# A nanobody against an ArsR family regulator

The surface this nanobody covers is helical, a patch of leucine and phenylalanine side chains mixed with charged and polar ones. It belongs to an ArsR family transcriptional regulator from Actinomycetes, and the sequence may be just one domain of the protein.

Target: MANYQDGLDAVTSALAQSTRRQILDRLCTGTATSSDLSELTGVGLPTIAKHIATLTAAGLISARKSGRVVTHRIRLAGFDELQAWIATRRSFWDNQLDALERHLEDR

Starting nanobody: EVQLQASGGGLVQAGGSLRLSCAASRSLLSFIAVGWYRQAPGKQRELVASIGLFGGTVYPDSVKGRFAISRDNAENTVYLQMNSLKPEDTAVYYCNTVDFRGREFWGQGTQVTVSS

Folding the sequences together gives this model.
């Protein structure tokens, strides 16, 4: 049970912080270096490194090295588990509401 | 297939304002990012403004405080309000979207020329 929830917990925990959401919004439009992200957020490089580590461990971003330059990119596949979890819950409630509606109309 | 139609460019004096519009053929809710880029002759295309997956806006320092991106989800239209325009803002401006599969879609450019 814990192993199935570790990925979901990592993703939701990573998203619970506004600076990390700012980083992700920036990466939706292209890659960026840690220095770019530091300038964007107003947060120093050591703290950016911690945010990058958290986002990377959650599978939400990845790094690409080209020469000496390391750039970060959004990893859209990392959102799949969260999206599926939400979608399953919404489908369940939609189905229950449809069944209730048909029941009430048949009365 | 996504079609993007940008409009609103033109010639304007320094210090003036312009508003660009980009109409999308698909709901803006189907994208993880919508935004504007610009490219001046001999320069690389650069981000001007975007709205990302979590609704946050992104601006480079060169336009921050002068440009504002917004969207109207009912009209499937993205706007760029450009104030306090400078000659260095002269460029072709392109709207861009990114979908949930990471595919990018680009509009035709609209020319913005800022005279001194």
């Amino acid at each position: 049970m814990a192993n199935y929830q570790d990925g979901l917990d990592a993703v939701t925990s990573a998203l619970a912080q506004s600076t990390r959401r700012q980083i992700l919004d920036r990466l939706c439009t292209g890659t960026a270096t840690s220095s770019d992200l530091s300038e964007l957020t107003g947060v120093g490089l050591p703290t950016i490194a911690k945010h990058i580590a958290t986002l990377t461990a959650a599978g939400l971003i990845s790094a690409r090295k080209s020469g000496r330059v390391v750039t970060h990119r959004i990893r859209l596949a990392g959102f799949d588990e969260l999206q599926a979890w939400i979608a399953t819950r919404r489908s369940f409630w939609d189905n229950q509401l449809d069944a209730l509606e048909r029941h009430l109309e048949d009365r | 297939e996504v079609q993007l139609q940008a409009s609103g460019g033109g010639l304007v004096q320094a210090g003036g304002s312009l508003r660009l519009s980009c109409a999308a053929s698909r709901s803006l809710l189907s994208f993880i990012a919508v935004g504007w880029y610009r490219q001046a002759p001999g320069k690389q295309r650069e981000l001007v403004a975007s709205i990302g997956l979590f609704g946050g806006t992104v601006y480079p320092d060169s336009v921050k405080g002068r440009f504002a991106i917004s969207r109207d989800n009912a009209e499937n239209t993205v706007y760029l309000q450009m104030n306090s325009l400078k000659p260095e803002d002269t460029a072709v401006y392109y709207c861009n979207t990114v979908d949930f599969r990471g595919r990018e879609f680009w509009g035709q450019g609209t020319q913005v020329t800022v005279s001194s």

Every structure and outcome here is a computed prediction, with no measurement behind it. Numbering is sequential along each chain and follows no antibody scheme. Each round edits the best design so far, called the template. Edited residues always belong to the binder, and the residues they touch belong to the target.

## CDR1 and CDR2 around target Asp25 and Cys28

Round 1 makes Ala33Lys in CDR1 and Gly56Leu in CDR2. Ala33 rests against Cys28, and Gly56 forms a backbone hydrogen bond with Asp25. The pair is predicted to be neutral, so the template stays. Lys33 only grazes Cys28 and Thr29. Leu56 keeps the bond and packs against Asp25 and Arg26, but binder Val58 loses its hold on Arg26, so gains and losses may cancel.

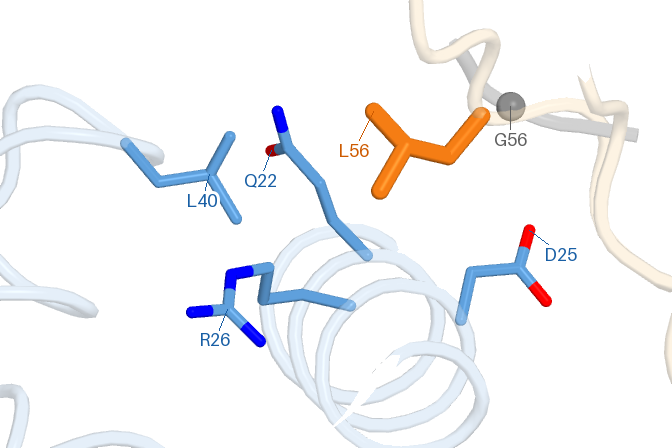
Gly56Leu beside target Asp25 and Arg26, with the old side chain gray, the new one orange and target residues blue. Here and below, any dashes link polar atoms that lie close in one sampled model; a bond that most other predictions lack is treated as absent in the text.

Round 2 combines Gly52Trp and Phe54Gln in CDR2. Gly52 skims Asp25 and Cys28, while Phe54 lies against Leu15, Arg21, Leu24 and Asp25, with a backbone hydrogen bond to Asp25. The variant is far inferior by the score and cannot be placed reliably on the target. Glutamine gives up a broad nonpolar face and tryptophan may crowd the helix; either could be responsible.

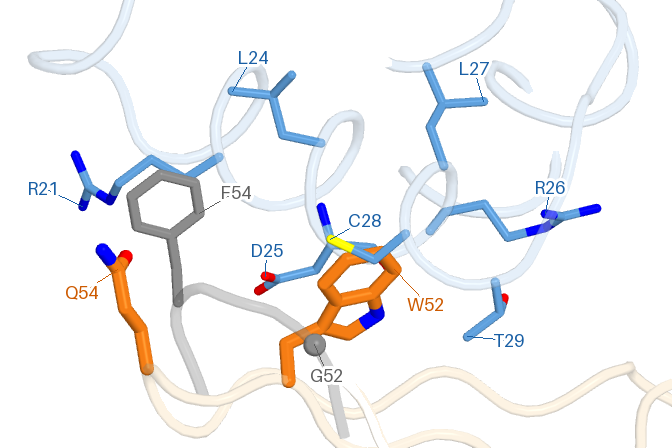
Phe54Gln and Gly52Trp overlaid on the template's pose, near target Leu24, Asp25 and Cys28.

In round 3, Ile32Trp replaces a CDR1 side chain nestled against Cys28 and Leu76, and Ser50Gly removes a CDR2 side chain that brushes Thr29. The predicted effect is strongly deleterious, with no dependable binding geometry. Tryptophan may be too large for the space isoleucine fills.

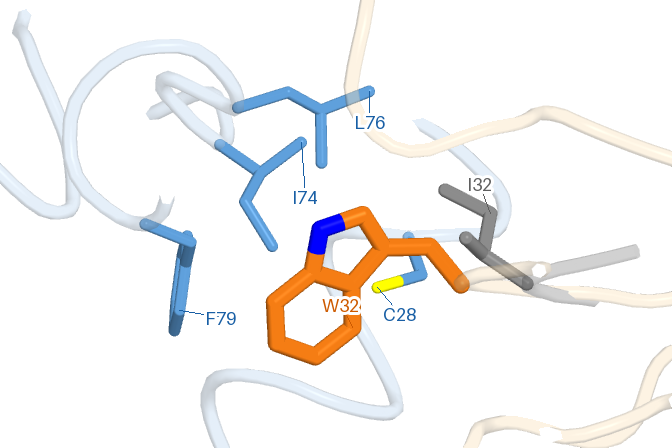
Ile32Trp near target Cys28 and Leu76.

Round 4 brings Ala33Phe, Phe54Tyr, Gly55Asp and Gly56Phe. Ala33 contacts Cys28, Phe54 covers the Leu15 and Leu24 patch, and both glycines sit at Asp25. By the score this design is much inferior, and its placement is uncertain. Charge repulsion between binder Asp55 and target Asp25 is one plausible cause, and added aromatic bulk is another.

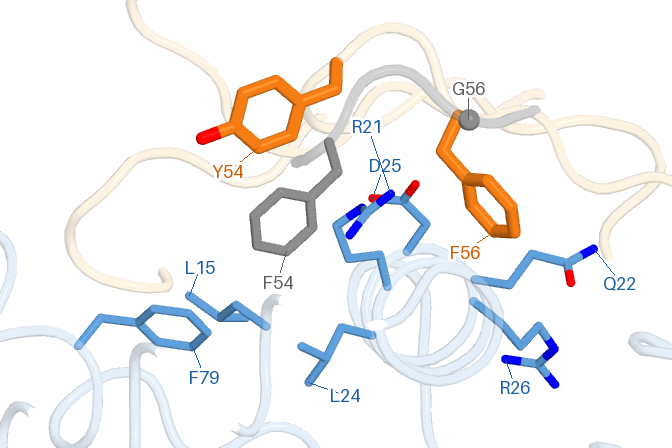
Phe54Tyr and Gly56Phe overlaid on the template's pose, near target Leu15, Asp25 and Arg26.

## CDR2 and the CDR3 edge at target Leu76

Round 5 pairs Gly56Asn, at the backbone bond to Asp25, with Gly102Val, where CDR3 just reaches Leu76. Together they are predicted to be deleterious. Yet Asn56 keeps the backbone bond, adds a further hydrogen bond to Asp25 and packs against it and Gln22, while Val102 settles on Leu76. These added contacts do not explain the decline.

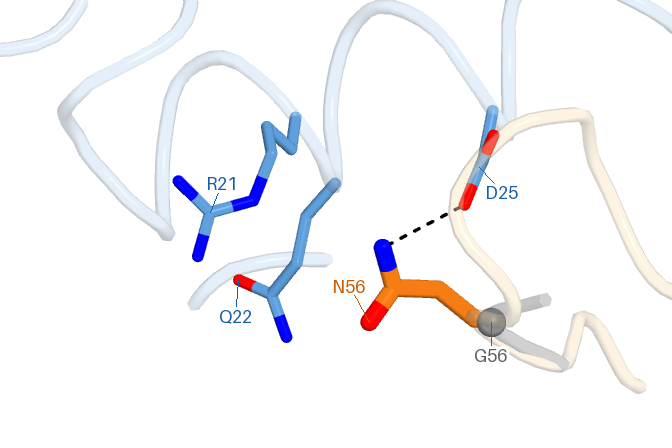
Gly56Asn beside target Gln22 and Asp25.

Round 6 tries Leu53Phe and Val58Ile in CDR2. Leu53 makes a backbone hydrogen bond with Asp25 and leans on Phe79, and Val58 meets Arg26. The result is inferior by the score, and no trustworthy pose emerges. Both edits add bulk while staying nonpolar, which suggests that shape matters here.

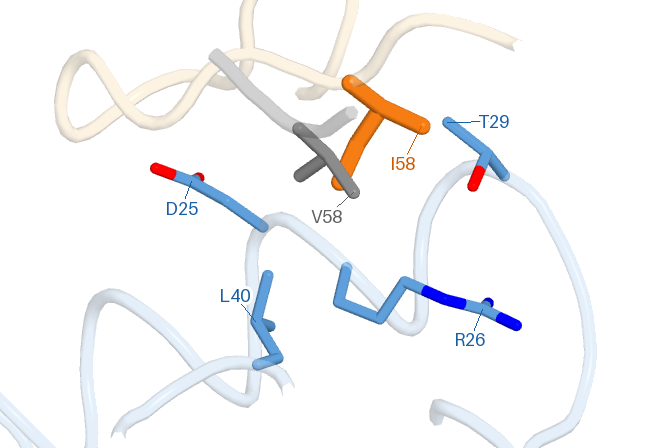
Val58Ile near target Arg26 and Thr29.

Round 7 joins Ser50Gly to Gly102Leu, at positions in faint contact with Thr29 and Leu76 respectively. The prediction is neutral, leaving the template unchanged. Gly50 remains at the fringe of Thr29, Leu102 packs against Leu76, and binder Ala33 gains contact with Thr29. Losing the serine seems tolerable, which points to Ile32Trp as the likelier problem in round 3.

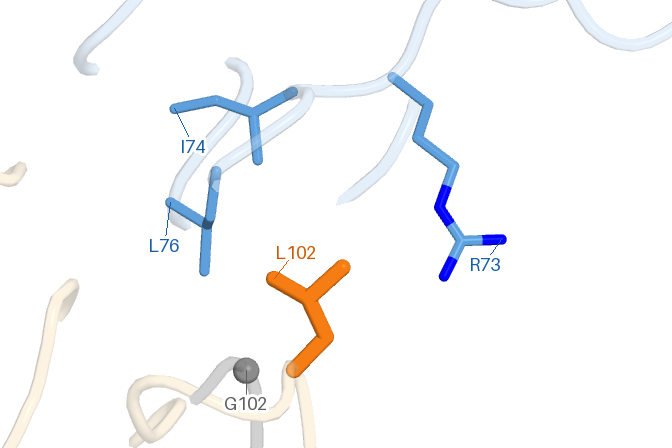
Gly102Leu beside target Leu76.

Round 8 makes Gly52Met and Gly56Met. Gly52 lies loosely by Asp25 and Cys28, and Gly56 offers Asp25 only its backbone. This variant is superior by the score and becomes the template. Met52 packs against Asp25 and Thr29, while Met56 keeps the backbone bond and covers Asp25 and Arg26, as binder Val58 loses that arginine contact. Flexible, unbranched methionines probably fill space along the helix without forcing the loop away. Leu56 made the same contacts in a neutral round, hinting that Met52 matters, though neither edit is tested alone.

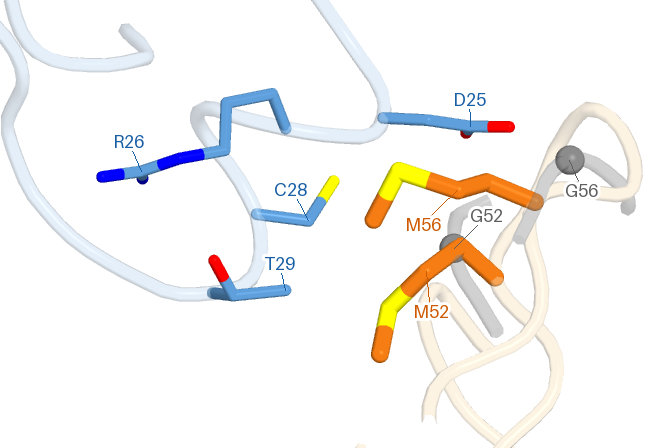
Gly56Met and Gly52Met near target Asp25, Arg26, Cys28 and Thr29.

## The nonpolar surface from target Leu15 to Phe79

Round 9 introduces Ile32Val, Leu53Phe, Phe54Ile and Phe100Tyr. Ile32 meets Cys28 and Leu76, Leu53 and Phe54 bond to Asp25, Phe54 also covers Leu15 and Leu24, and Phe100 in CDR3 rests on Phe79 and Gln83. The set is predicted to be highly deleterious, leaving no convincing pose. Individually modest changes may together spoil the fit of all three loops.

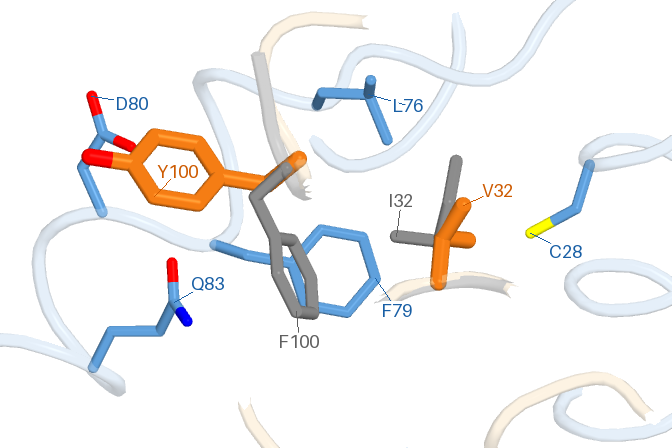
Phe100Tyr and Ile32Val overlaid on the template's pose, near target Cys28, Leu76, Phe79 and Gln83.

Round 10 tests Ile32Leu, at the Cys28 and Leu76 contact, with Gly102Asp, at the rim of Leu76. The score rates it far inferior. Leu32 retains both partners, and Asp102 now presses on Leu76. A carboxylate against a leucine may lose water without gaining a polar partner, although the reshaped side chain at 32 could also contribute.

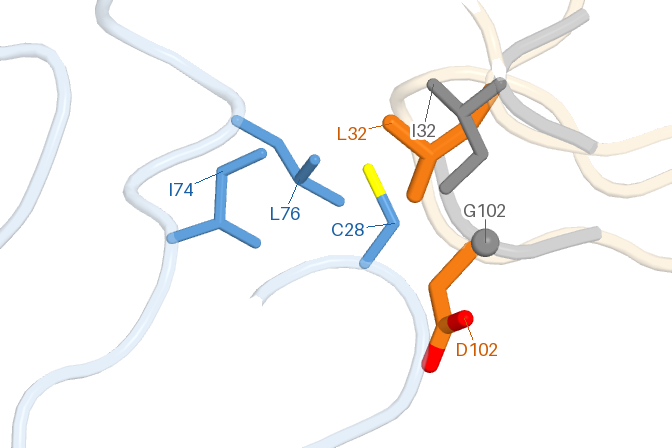
Ile32Leu and Gly102Asp near target Cys28 and Leu76.

In round 11, Ile32Arg alters the same Cys28 and Leu76 contact, and Phe54Met replaces the ring lying over Leu15, Arg21, Leu24 and Asp25. A large deleterious effect is predicted, and the binder finds no reliable position. Arginine brings charge to a nonpolar spot, and methionine may be a poor substitute for a flat ring.

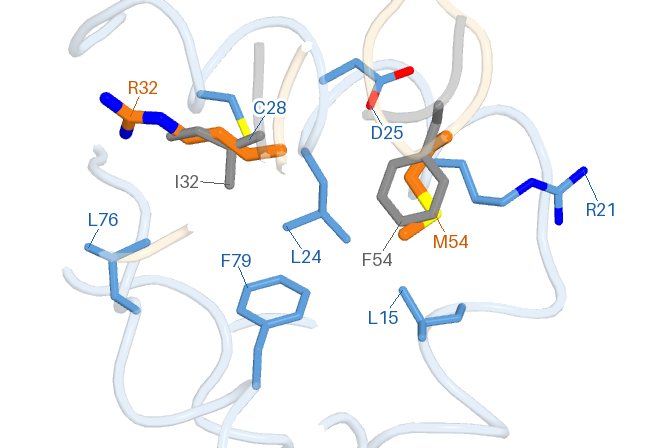
Phe54Met and Ile32Arg near target Leu15, Leu24, Cys28 and Leu76.

Round 12 combines Ile32Leu with Ala33Lys. Ile32 sits against Cys28 and Leu76, while Ala33 has no lasting target contact in this template. The design is inferior by the score. Leu32 again keeps both partners, and Lys33 merely brushes Cys28. Since Ala33Lys was part of a neutral pair earlier, suspicion falls on leucine's different branching. The steeper drop in round 10 suggests that Asp102 carries a cost of its own.

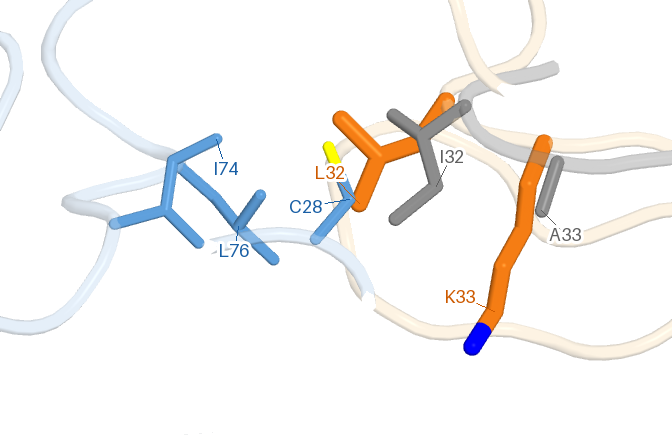
Ile32Leu and Ala33Lys near target Cys28 and Leu76.

## The CDR2 turn along target Arg21 to Thr29

Round 13 makes Leu53Val and Phe54Tyr. Both old residues form backbone bonds with Asp25, and Phe54 also packs against Leu15, Arg21 and Leu24. The pair is predicted to be severely deleterious, with the pose left unresolved. Valine's branching near the backbone may distort the turn, or tyrosine's hydroxyl may lack room or a partner.

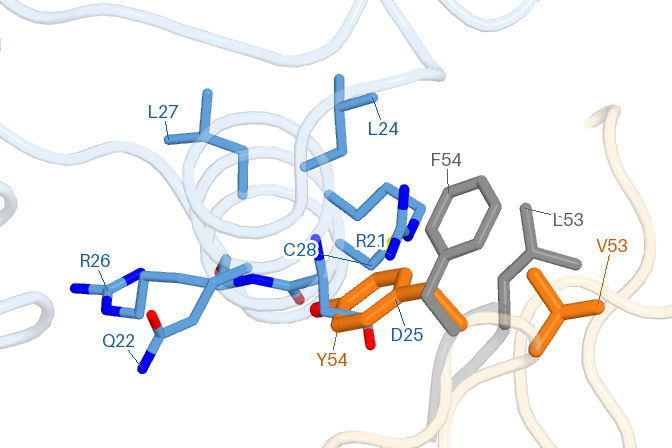
Phe54Tyr and Leu53Val overlaid on the template's pose, near target Arg21, Leu24 and Asp25.

Round 14 brings Met52Tyr, Phe54Ile, Met56Arg and Gly102Ile. The methionines cover Asp25, Arg26 and Thr29 between them, Phe54 occupies the Leu15 and Leu24 patch, and Gly102 grazes Leu76. The variant is much inferior by the score and has no credible placement. Much of the CDR2 packing changes at once, and binder Arg56 may also be repelled by target Arg26.

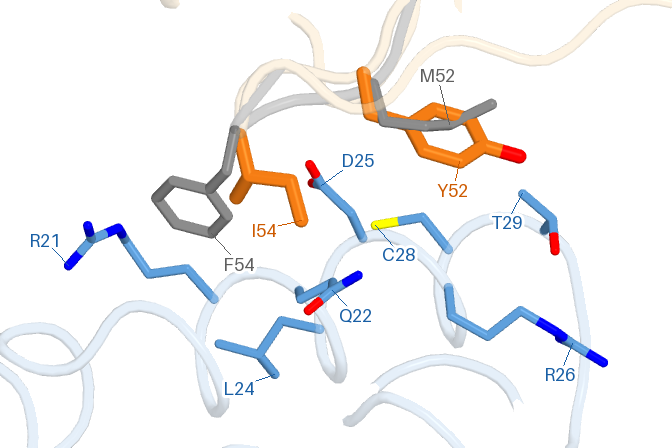
Phe54Ile and Met52Tyr overlaid on the template's pose, near target Leu24, Asp25 and Thr29.

Round 15 applies Ile32Thr, Met52Phe, Leu53Asn and Gly55Tyr. Ile32 touches Cys28 and Leu76, Met52 touches Asp25 and Thr29, and Leu53 and Gly55 make backbone bonds with Asp25. The prediction is strongly deleterious, and the complex is poorly defined. Two nonpolar side chains become polar while rigid rings enter the turn, so no single cause can be assigned.

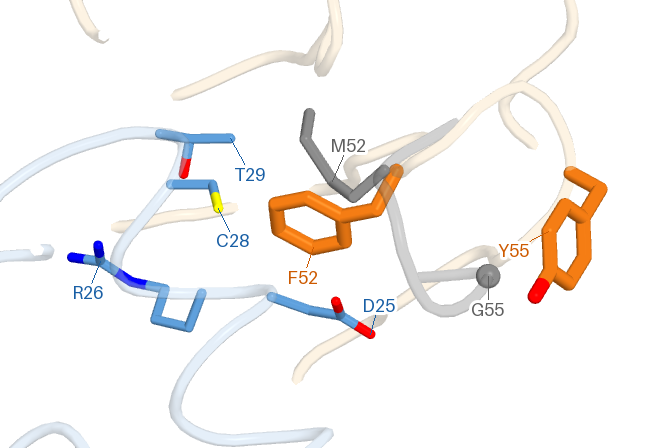
Met52Phe and Gly55Tyr near target Asp25, Cys28 and Thr29.

## CDR1 and the target helix bearing Gln83 and Arg90

Round 16 makes Ser30Phe and Val34Thr in CDR1, Thr57Lys in CDR2 and Gly102Val in CDR3. The first three positions have no persistent target contact, and Gly102 skims Leu76. The combination is predicted to be beneficial, and all four edits enter the template. Phe30 lightly meets Gln83, Val102 still only skims Leu76, and Thr34 and Lys57 make no stable contact. Binder Met52 gains packing on Cys28, so the loops may seat slightly differently. The contacts explain little, and Gly102Val also appeared in the deleterious round 5.

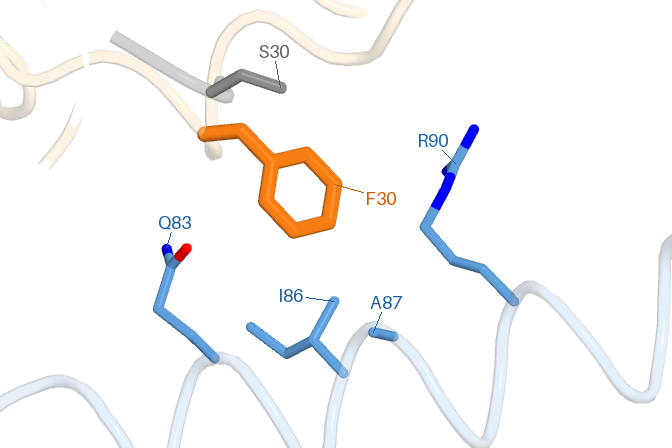
Ser30Phe near target Gln83 and Ile86.

Round 17 pairs Ser27Trp, at a CDR1 position that just reaches Arg90, with Met52Arg, which replaces the packing on Asp25, Cys28 and Thr29. By the score it is far inferior, and no firm pose is found. Arginine could in principle pair with Asp25, but its charged tip may fit poorly where methionine lay. The tryptophan could also disturb CDR1.

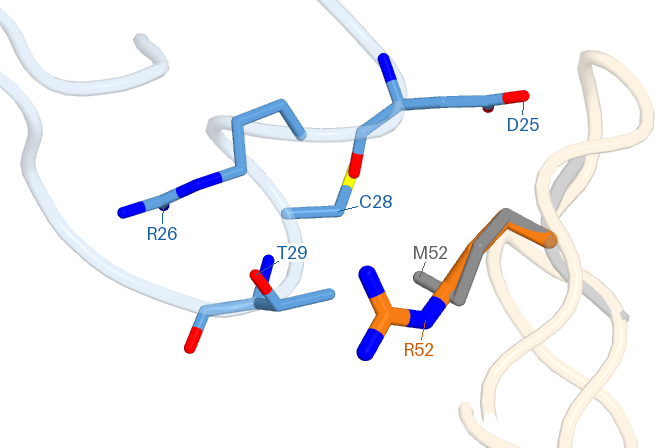
Met52Arg overlaid on the template's pose, near target Asp25, Cys28 and Thr29.

Round 18 tries Ser27Ile, Phe30Trp, Leu53Lys and Phe100Leu. Ser27 and Phe30 lightly touch Arg90 and Gln83 respectively, Leu53 bonds to Asp25, and Phe100 packs against Leu76, Phe79 and Gln83. The edits are predicted to be highly deleterious, with no dependable placement. A smaller side chain at 100 and a charge at 53 are both plausible causes.

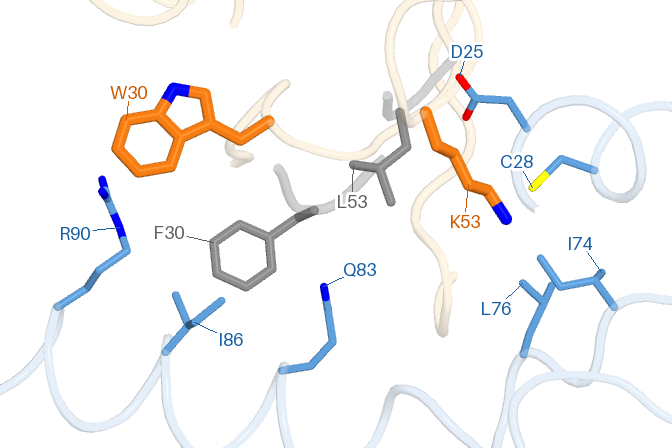
Phe30Trp and Leu53Lys overlaid on the template's pose, near target Asp25, Cys28 and Gln83.

## The whole interface

The best design is the round 16 template, carrying Ser30Phe, Val34Thr, Gly52Met, Gly56Met, Thr57Lys and Gly102Val. It is far superior to the start by the score, although its predicted interface is only moderately confident.

Final nanobody: EVQLQASGGGLVQAGGSLRLSCAASRSLLFFIATGWYRQAPGKQRELVASIMLFGMKVYPDSVKGRFAISRDNAENTVYLQMNSLKPEDTAVYYCNTVDFRVREFWGQGTQVTVSS

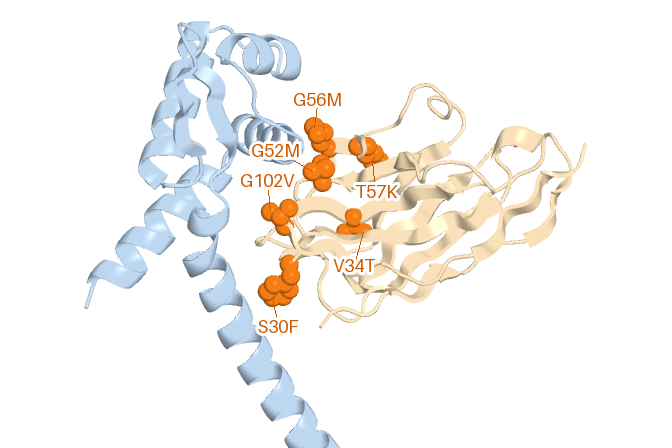
The whole final complex, with the target pale blue, the binder pale orange and side chains that differ from the start as orange spheres.

The predictions favor a CDR2 turn wrapped around target Asp25, with backbone hydrogen bonds from binder Leu53, Phe54, Gly55 and Met56. Flexible, nonpolar methionines at 52 and 56 cover target Asp25, Arg26, Cys28 and Thr29. Binder Phe54 supplies a ring for target Leu15, Arg21 and Leu24, Ile32 a branched aliphatic side chain for Cys28 and Leu76, and Phe100 a ring for Leu76, Phe79 and Gln83. Binder Leu29 adds a backbone hydrogen bond with target Gln83.

Every variant that replaces binder Ile32, Leu53, Phe54, Gly55 or Phe100 is predicted to be deleterious, even with similar side chains, though always in company with other edits. The predictions therefore favor keeping these residues, avoiding rings or arginine at 52, and keeping negative charge at 102 away from target Leu76.